The binder covers a mostly helical surface of an acyl carrier protein from Streptomycetaceae. One helix presents hydrophobic side chains interspersed with glutamates, and the patch extends over the loop that follows it and onto a helix near the C-terminus. The binder is a nanobody, a single antibody domain with three variable loops (CDR1, CDR2 and CDR3) on a conserved framework.

Target sequence: MTDTDHEALIRLVCQVVRLMAPQQPRAVRPADRLVGDLGFHSLALVEMSFTLEGLFSLDEMAMEDARRIVRVQDIADLVREAIEEGAGQMPSDDDLSDLAERYGTVWEPVS

Starting nanobody: QVQLQESGGGLVQAGGSLRLSCAASGNTLSRQAVGWYRQAPGKEREFVAAISAGGRTEYADSVKGRFTISRDNAKNTVYLQMNSLKPEDTAVYYCASFFPSYWGQGTQVTVSS

Predicted structure:
Amino acid sequence: MTDTDHEALIRLVCQVVRLMAPQQPRAVRPADRLVGDLGFHSLALVEMSFTLEGLFSLDEMAMEDARRIVRVQDIADLVREAIEEGAGQMPSDDDLSDLAERYGTVWEPVS
Amino acid sequence: QVQLQESGGGLVQAGGSLRLSCAASGNTLSRQAVGWYRQAPGKEREFVAAISAGGRTEYADSVKGRFTISRDNAKNTVYLQMNSLKPEDTAVYYCASFFPSYWGQGTQVTVSS
Repeated sequence: MTDTDHEALIRLVCQVVRLMAPQQPRAVRPADRLVGDLGFHSLALVEMSFTLEGLFSLDEMAMEDARRIVRVQDIADLVREAIEEGAGQMPSDDDLSDLAERYGTVWEPVS
Repeated sequence: QVQLQESGGGLVQAGGSLRLSCAASGNTLSRQAVGWYRQAPGKEREFVAAISAGGRTEYADSVKGRFTISRDNAKNTVYLQMNSLKPEDTAVYYCASFFPSYWGQGTQVTVSS
């Protein structure tokens, strides 16, 4: 994956996490901790895990690494590695629209 | 077009059991994670349990040890076995698939004290 594609993936992951974060932050940074900074409790983490698995089409092997996730950047790294190994894929625009609708909003592409 | 249908809800005494079913038509659930959610009157919808395509399960802390999610791929159905029911479990229960996202219409569970 090129540096430009990796940067775009990081931005996408930040937007996805922002939608799911219990504290409804205005912005999410790659360095933000899911629990300590964004307020994800155990239930929110479980729901996010299944959502990310479906959204990026991650296989069971890719999801085994999810236990090491602490920060938003760790999600981007996991997804990048999965895509590079053929164990995941980028979501479609329809998938992103469905996710946003679940949280009562409209998907806005990163500018 | 995929449709999900919940069944098995009803009125039950506290301490009792119910088994909910989530059946799909128009597509197979065997390659999809499926979750159960519930919504009580005046409350936000909450996650209850989910099962991955490979059979990995997760539960909300409030139901862990009492509820069991399972799947029967031959019947294209996901189940939620609810034991030791409490009045706090009273809600409309929904099943949903994860991406593509499909929702059922819901089934009422009422637990009387």

Residues are numbered sequentially along each chain, not by an antibody convention. Every structure and outcome here comes from computation rather than measurement.

At the start, the target's Phe50 is surrounded by the nanobody's Ala33, Ala50, Arg56, Glu58 and Phe98. The nanobody's Phe99 lies against the target's Thr51, Gly54, Leu55 and Leu99. In the framework, Tyr37 hydrogen-bonds to target Glu47, and Phe47 rests on target Leu43 and Val46. Each variant carries one mutation in the nanobody and is compared with the current lead, initially the starting design.

## Variant 1: Ala33Tyr

Ala33Tyr, in CDR1, leaves predicted affinity about the same. Tyrosine touches the target's Phe50 just as alanine does, so the larger ring finds no new partner. Meanwhile, nanobody Phe98 loses contact with Phe50, and Ser101 loses its hydrogen bond to target Arg102. The starting design remains the current lead.

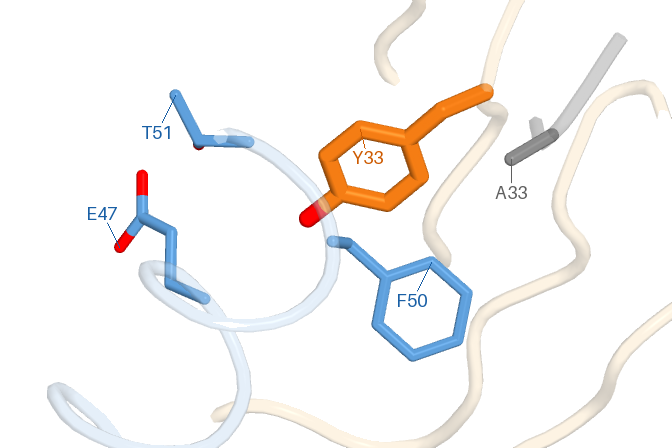
Ala33Tyr beside target Glu47, Phe50 and Thr51, with the old side chain gray, the new one orange and the target's residues blue. Each close-up shows one of several predicted models, with close polar atoms joined by dashes; only those that persist from model to model count as bonds in the text.

## Variant 2: Ala53Arg

With Ala53Arg, in CDR2, predicted affinity increases greatly. The alanine has no steady contact with the target. Arginine hydrogen-bonds through its backbone to target Glu53 and also bonds to the backbone of target Leu58. A long, positive side chain that donates hydrogen bonds plausibly suits this acidic region.

Contacts shift elsewhere too. The nanobody's Phe98 gains packing on target Glu47 and a backbone hydrogen bond to Arg102, and its Phe99 reaches target Asp95, while the Phe47 contact with target Val46 and the Ser101 hydrogen bond disappear. The benefit may therefore extend beyond the arginine's own bonds. This variant becomes the current lead.

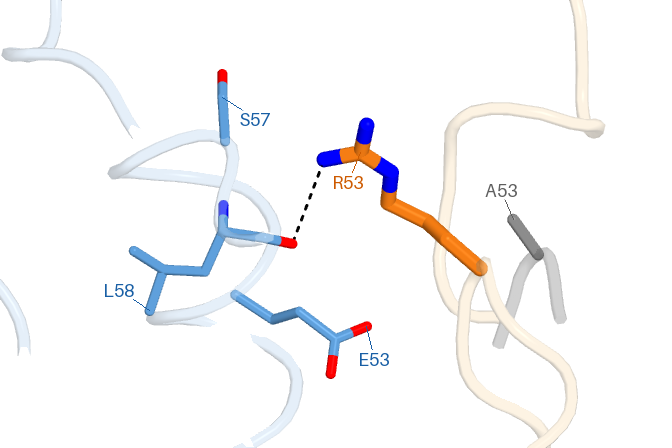
Ala53Arg with target Glu53, Ser57 and Leu58.

## Variant 3: Phe98Asn

Predicted affinity decreases sharply with Phe98Asn, in CDR3. In the current lead, the phenylalanine lies against the target's Glu47 and Phe50, and its backbone bonds to Arg102. The variant yields no reliable bound arrangement, so its contacts cannot be read. A small polar amide is probably a poor substitute for a ring beside Phe50, and phenylalanine stays.

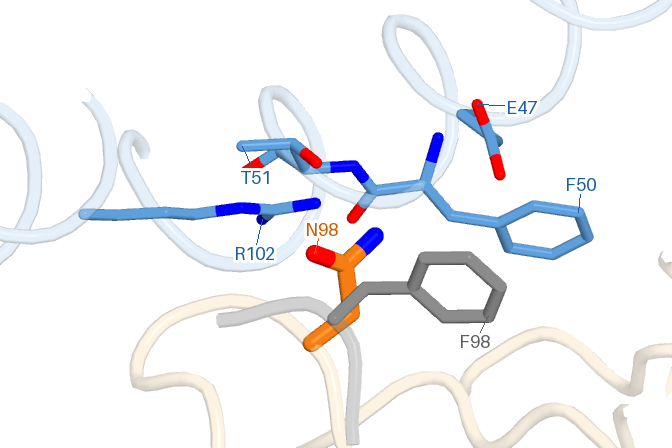
Phe98Asn laid onto the earlier design's pose, with target Glu47, Phe50, Thr51 and Arg102.

## Variant 4: Phe99Leu

Phe99Leu, at the next CDR3 position, brings a large decrease in predicted affinity. Phenylalanine spans the target's Thr51, Gly54, Leu55, Asp95, Asp98 and Leu99, whereas leucine no longer reaches Thr51 or Asp95. Nanobody Phe47 regains target Val46 and Ser101 bonds to Arg102 again, but these do not compensate. Since leucine is also hydrophobic, the ring's size and flat shape seem to matter. The mutation is dropped.

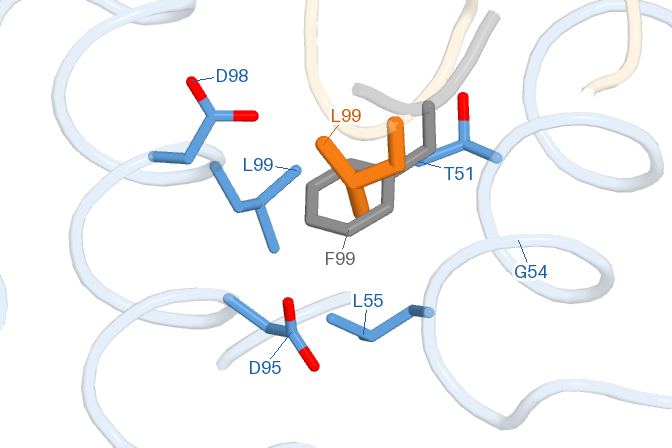
Phe99Leu among target Thr51, Gly54, Leu55, Asp95, Asp98 and Leu99.

## Variant 5: Phe98His

When Phe98His is introduced, predicted affinity decreases steeply. Histidine keeps the contact with target Phe50 and the backbone bond to Arg102 but loses the packing on Glu47; nanobody Phe47 picks up target Val46. A ring alone is evidently not enough, perhaps because histidine's polar nitrogens are costly to bury. The current lead is unchanged.

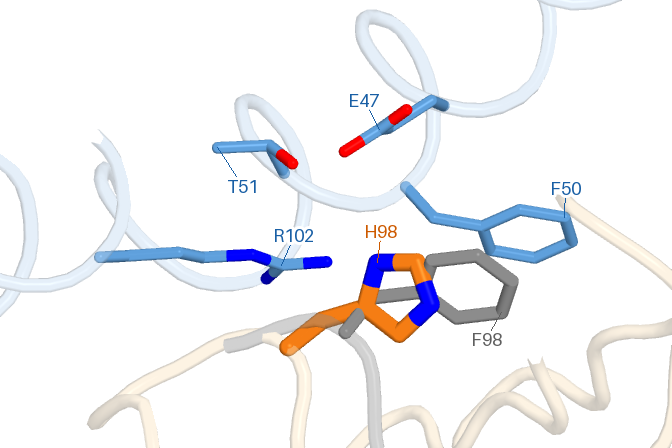
Phe98His with target Glu47, Phe50, Thr51 and Arg102.

## Variant 6: Gly55Ala

Gly55Ala, in CDR2, makes no appreciable difference to predicted affinity. Glycine has no consistent target contact, and the added methyl group only grazes the target's Glu60. The position appears too peripheral for such a small addition to count, and the mutation is not carried forward.

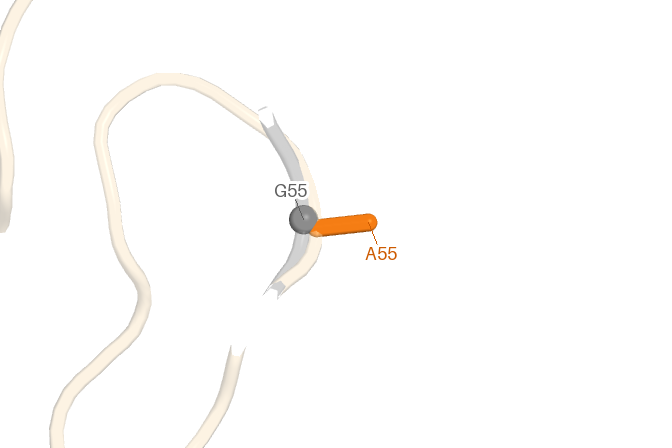
Gly55Ala, with no target residue close enough to be drawn.

## Variant 7: Ser101Arg

Predicted affinity increases with Ser101Arg, in CDR3. Serine simply rests against the target's Arg102. Arginine keeps that contact and adds a salt bridge to target Glu47, while nanobody Phe47 recovers its contact with Val46. The new positive charge sits close to that of Arg102, which should be unfavorable, but the salt bridge appears to outweigh the repulsion. The current lead now carries Ala53Arg and Ser101Arg.

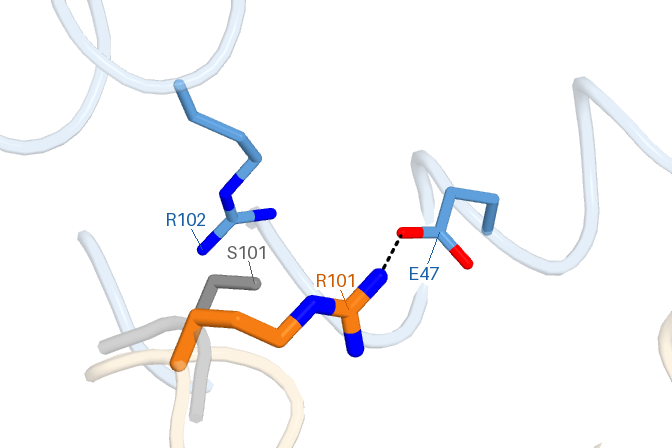
Ser101Arg with target Glu47 and Arg102.

## Variant 8: Phe98Met

Phe98Met holds predicted affinity roughly steady. Methionine retains the contact with target Phe50 and the backbone bond to Arg102, but gives up Glu47. Elsewhere, nanobody Arg53 bonds to the backbone of target Leu58, a link that comes and goes between models, and Phe99 loses target Asp98.

Histidine makes the same direct contacts yet fares much worse, albeit in an earlier lead. This suggests that position 98 needs nonpolar bulk more than aromaticity. With no gain from methionine, Phe98 is retained.

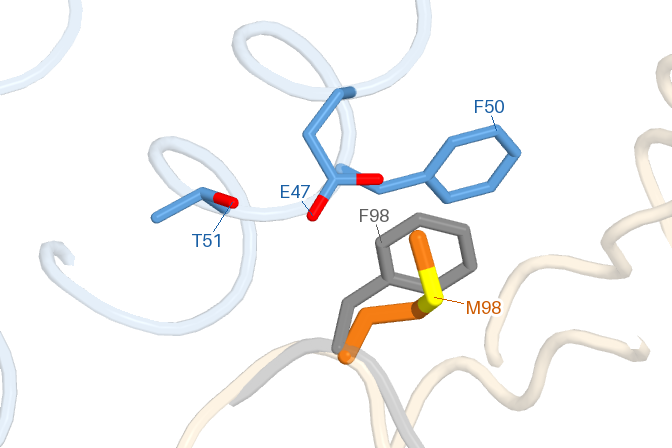
Phe98Met beside target Glu47, Phe50 and Thr51.

## Variant 9: Ser52Asn

After Ser52Asn, in CDR2, predicted affinity is essentially unchanged. Serine touches the target's Phe50 and hydrogen-bonds to Glu60. Asparagine does both and also packs against and bonds to target Glu53. Extra hydrogen bonds need not help, since polar groups must give up bonds to water to form them. The current lead keeps its serine.

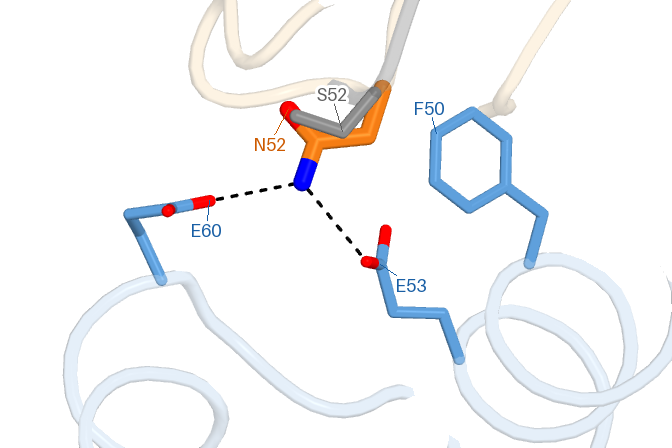
Ser52Asn with target Phe50, Glu53 and Glu60.

## Variant 10: Ser52His

Ser52His decreases predicted affinity. Histidine still touches target Phe50, but bonds to Glu53 in place of Glu60. Nanobody Arg56 loses its salt bridges to both glutamates, although Arg53 gains the bond to the target's Leu58 backbone. The ring may be too bulky for a space that accommodates serine and asparagine, disturbing its neighbors. It is not adopted.

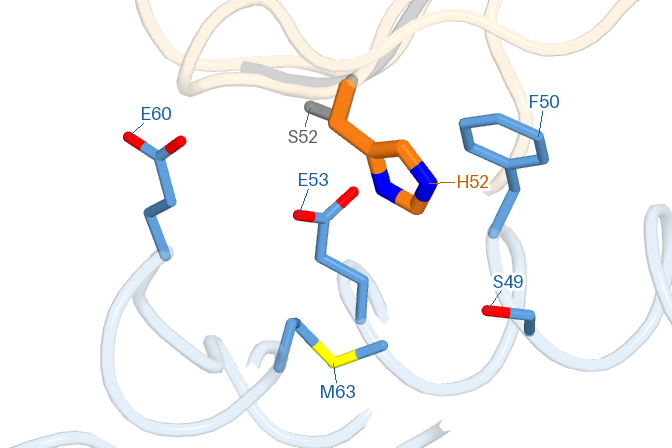
Ser52His among target Ser49, Phe50, Glu53, Glu60 and Met63.

## Variant 11: Phe99Asp

A large decrease in predicted affinity follows Phe99Asp. The phenylalanine's broad packing gives way to glancing contacts with the target's Thr51, Leu55 and Arg102. Aspartate is too short to cover the same surface, and its charge is probably unwelcome beside the target's leucines and its acidic Asp95 and Asp98. Phe99 stays in the current lead.

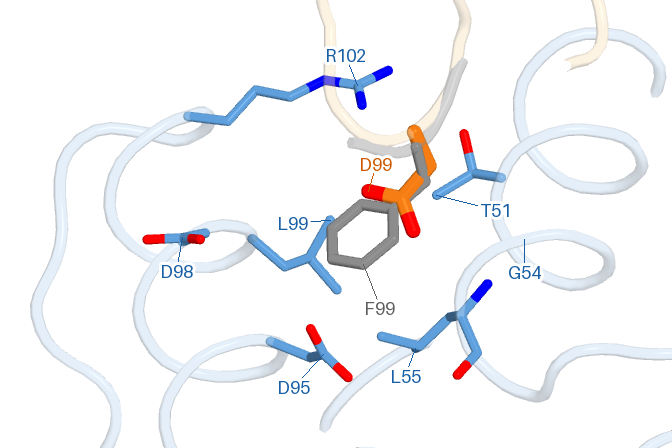
Phe99Asp with target Thr51, Gly54, Leu55, Asp95, Asp98, Leu99 and Arg102.

## Variant 12: Arg56Trp

Arg56Trp, in CDR2, leaves predicted affinity at about the same level. Arginine's salt bridges to target Glu53 and Glu60 are replaced by tryptophan's packing against Phe50 and Arg67. Nanobody Ser52 also loses its bond to Glu60, while Arg53 gains packing on target Glu53. The new packing may offset the lost polar interactions, so these salt bridges seem replaceable. Arg56 is kept.

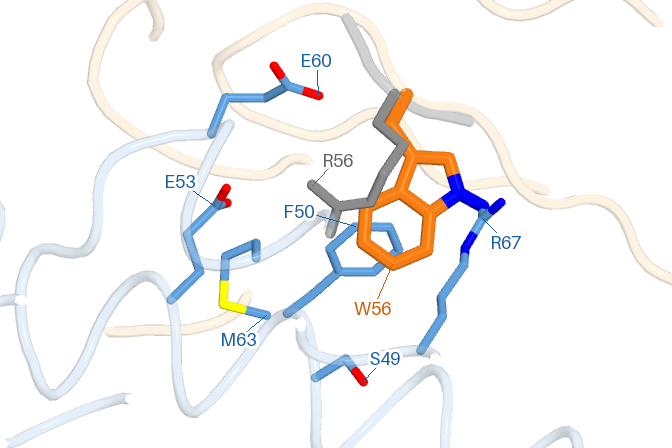
Arg56Trp with target Phe50, Glu53, Glu60, Met63 and Arg67.

## Variant 13: Gln32Tyr

With Gln32Tyr, in CDR1, predicted affinity increases. Neither glutamine nor tyrosine touches the target consistently, and the only gain is the hydrogen bond from nanobody Arg53 to the backbone of target Leu58. That bond also appears in variants that do not improve, so the contacts do not explain the result. An indirect effect on loop shape is possible. Tyr32 joins Arg53 and Arg101 in the current lead.

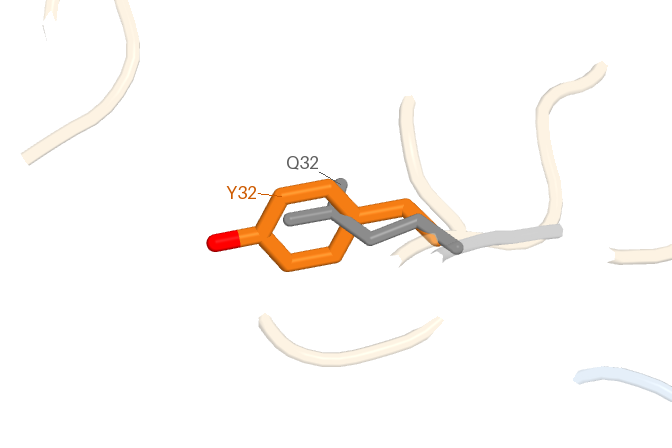
Gln32Tyr, with no target residue near enough to be drawn.

## Variant 14: Ser52Ala

Predicted affinity barely moves with Ser52Ala. Alanine preserves the contact with target Phe50 but cannot hydrogen-bond to Glu60. Nanobody Arg56 gains packing on Phe50, and Phe47 loses target Leu43. Taken with the asparagine and histidine results, this suggests that modest size matters more here than any particular hydrogen bond. The current lead stands.

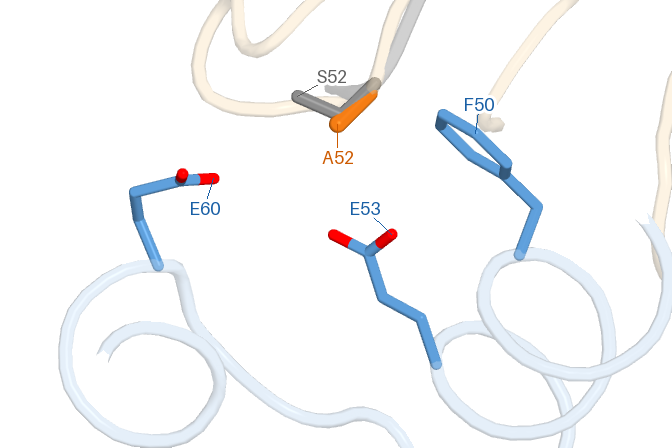
Ser52Ala with target Phe50, Glu53 and Glu60.

## Variant 15: Phe99Asn

Phe99Asn causes a decrease in predicted affinity. Packing against the target's Thr51, Gly54, Leu55, Asp95 and Leu99 is exchanged for a hydrogen bond to the Asp95 backbone, and nanobody Pro100 comes to rest on target Asp98. These contacts apparently cannot replace the surface that the ring covers, and the mutation is set aside.

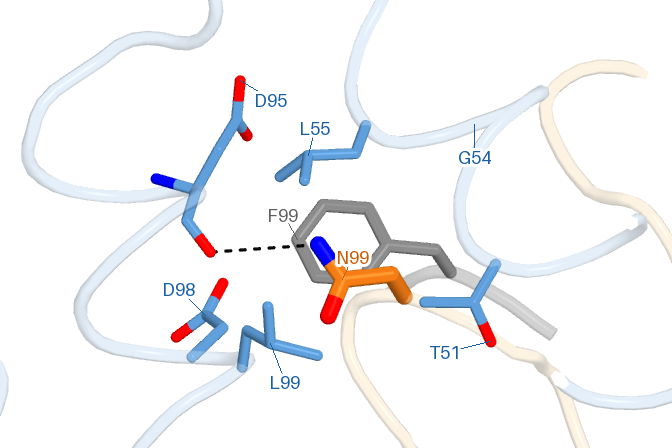
Phe99Asn among target Thr51, Gly54, Leu55, Asp95, Asp98 and Leu99.

## Variant 16: Phe98Asn

Phe98Asn, now in the lead carrying Tyr32, Arg53 and Arg101, decreases predicted affinity by a wide margin. This time the contacts can be read. Asparagine touches target Phe50, keeps the backbone bond to Arg102 and adds a bond to the Thr51 backbone, but loses Glu47. Nanobody Arg53 gains a salt bridge to target Glu53, while Phe99 loses Thr51. New polar interactions again seem unable to replace nonpolar bulk, so Phe98 remains.

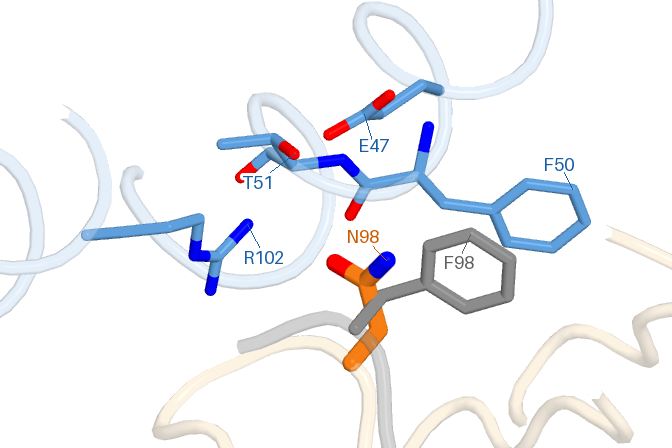
Phe98Asn with target Glu47, Phe50, Thr51 and Arg102.

## The final design

The best design overall is variant 13, which combines Gln32Tyr, Ala53Arg and Ser101Arg. Its predicted affinity is far higher than that of the starting nanobody, and its interface is modelled with confidence.

Final nanobody: QVQLQESGGGLVQAGGSLRLSCAASGNTLSRYAVGWYRQAPGKEREFVAAISRGGRTEYADSVKGRFTISRDNAKNTVYLQMNSLKPEDTAVYYCASFFPRYWGQGTQVTVSS

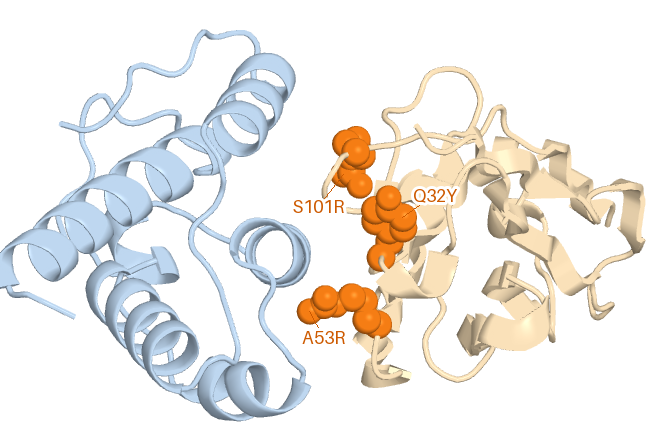
The whole final complex, with the target pale blue, the binder pale orange and the side chains that differ from the start as orange spheres.

## What this target wants from a binder

The predictions favor a hydrophobic center supplied by CDR3. Nanobody position 98, against the target's Phe50, needs a large nonpolar side chain, with phenylalanine or methionine serving. Position 99 does best with phenylalanine, whose ring spans target Thr51, Gly54, Leu55, Asp95 and Leu99. The nanobody's Tyr37, Phe47, Ala50 and Glu58 also contact the target's helix, but their importance is untested.

Around this center, the predictions favor arginine at nanobody position 53, reaching the backbone of target Leu58, and at 101, pairing with target Glu47. Tyrosine is preferred to glutamine at 32, for reasons that remain unclear. Position 52 accepts small side chains, 56 takes arginine or tryptophan, and enlarging 33 or 55 brings no gain in the variants tried.

The changes to avoid, according to these predictions, are polar side chains at 98, smaller or charged ones at 99, and a bulky ring such as histidine at 52.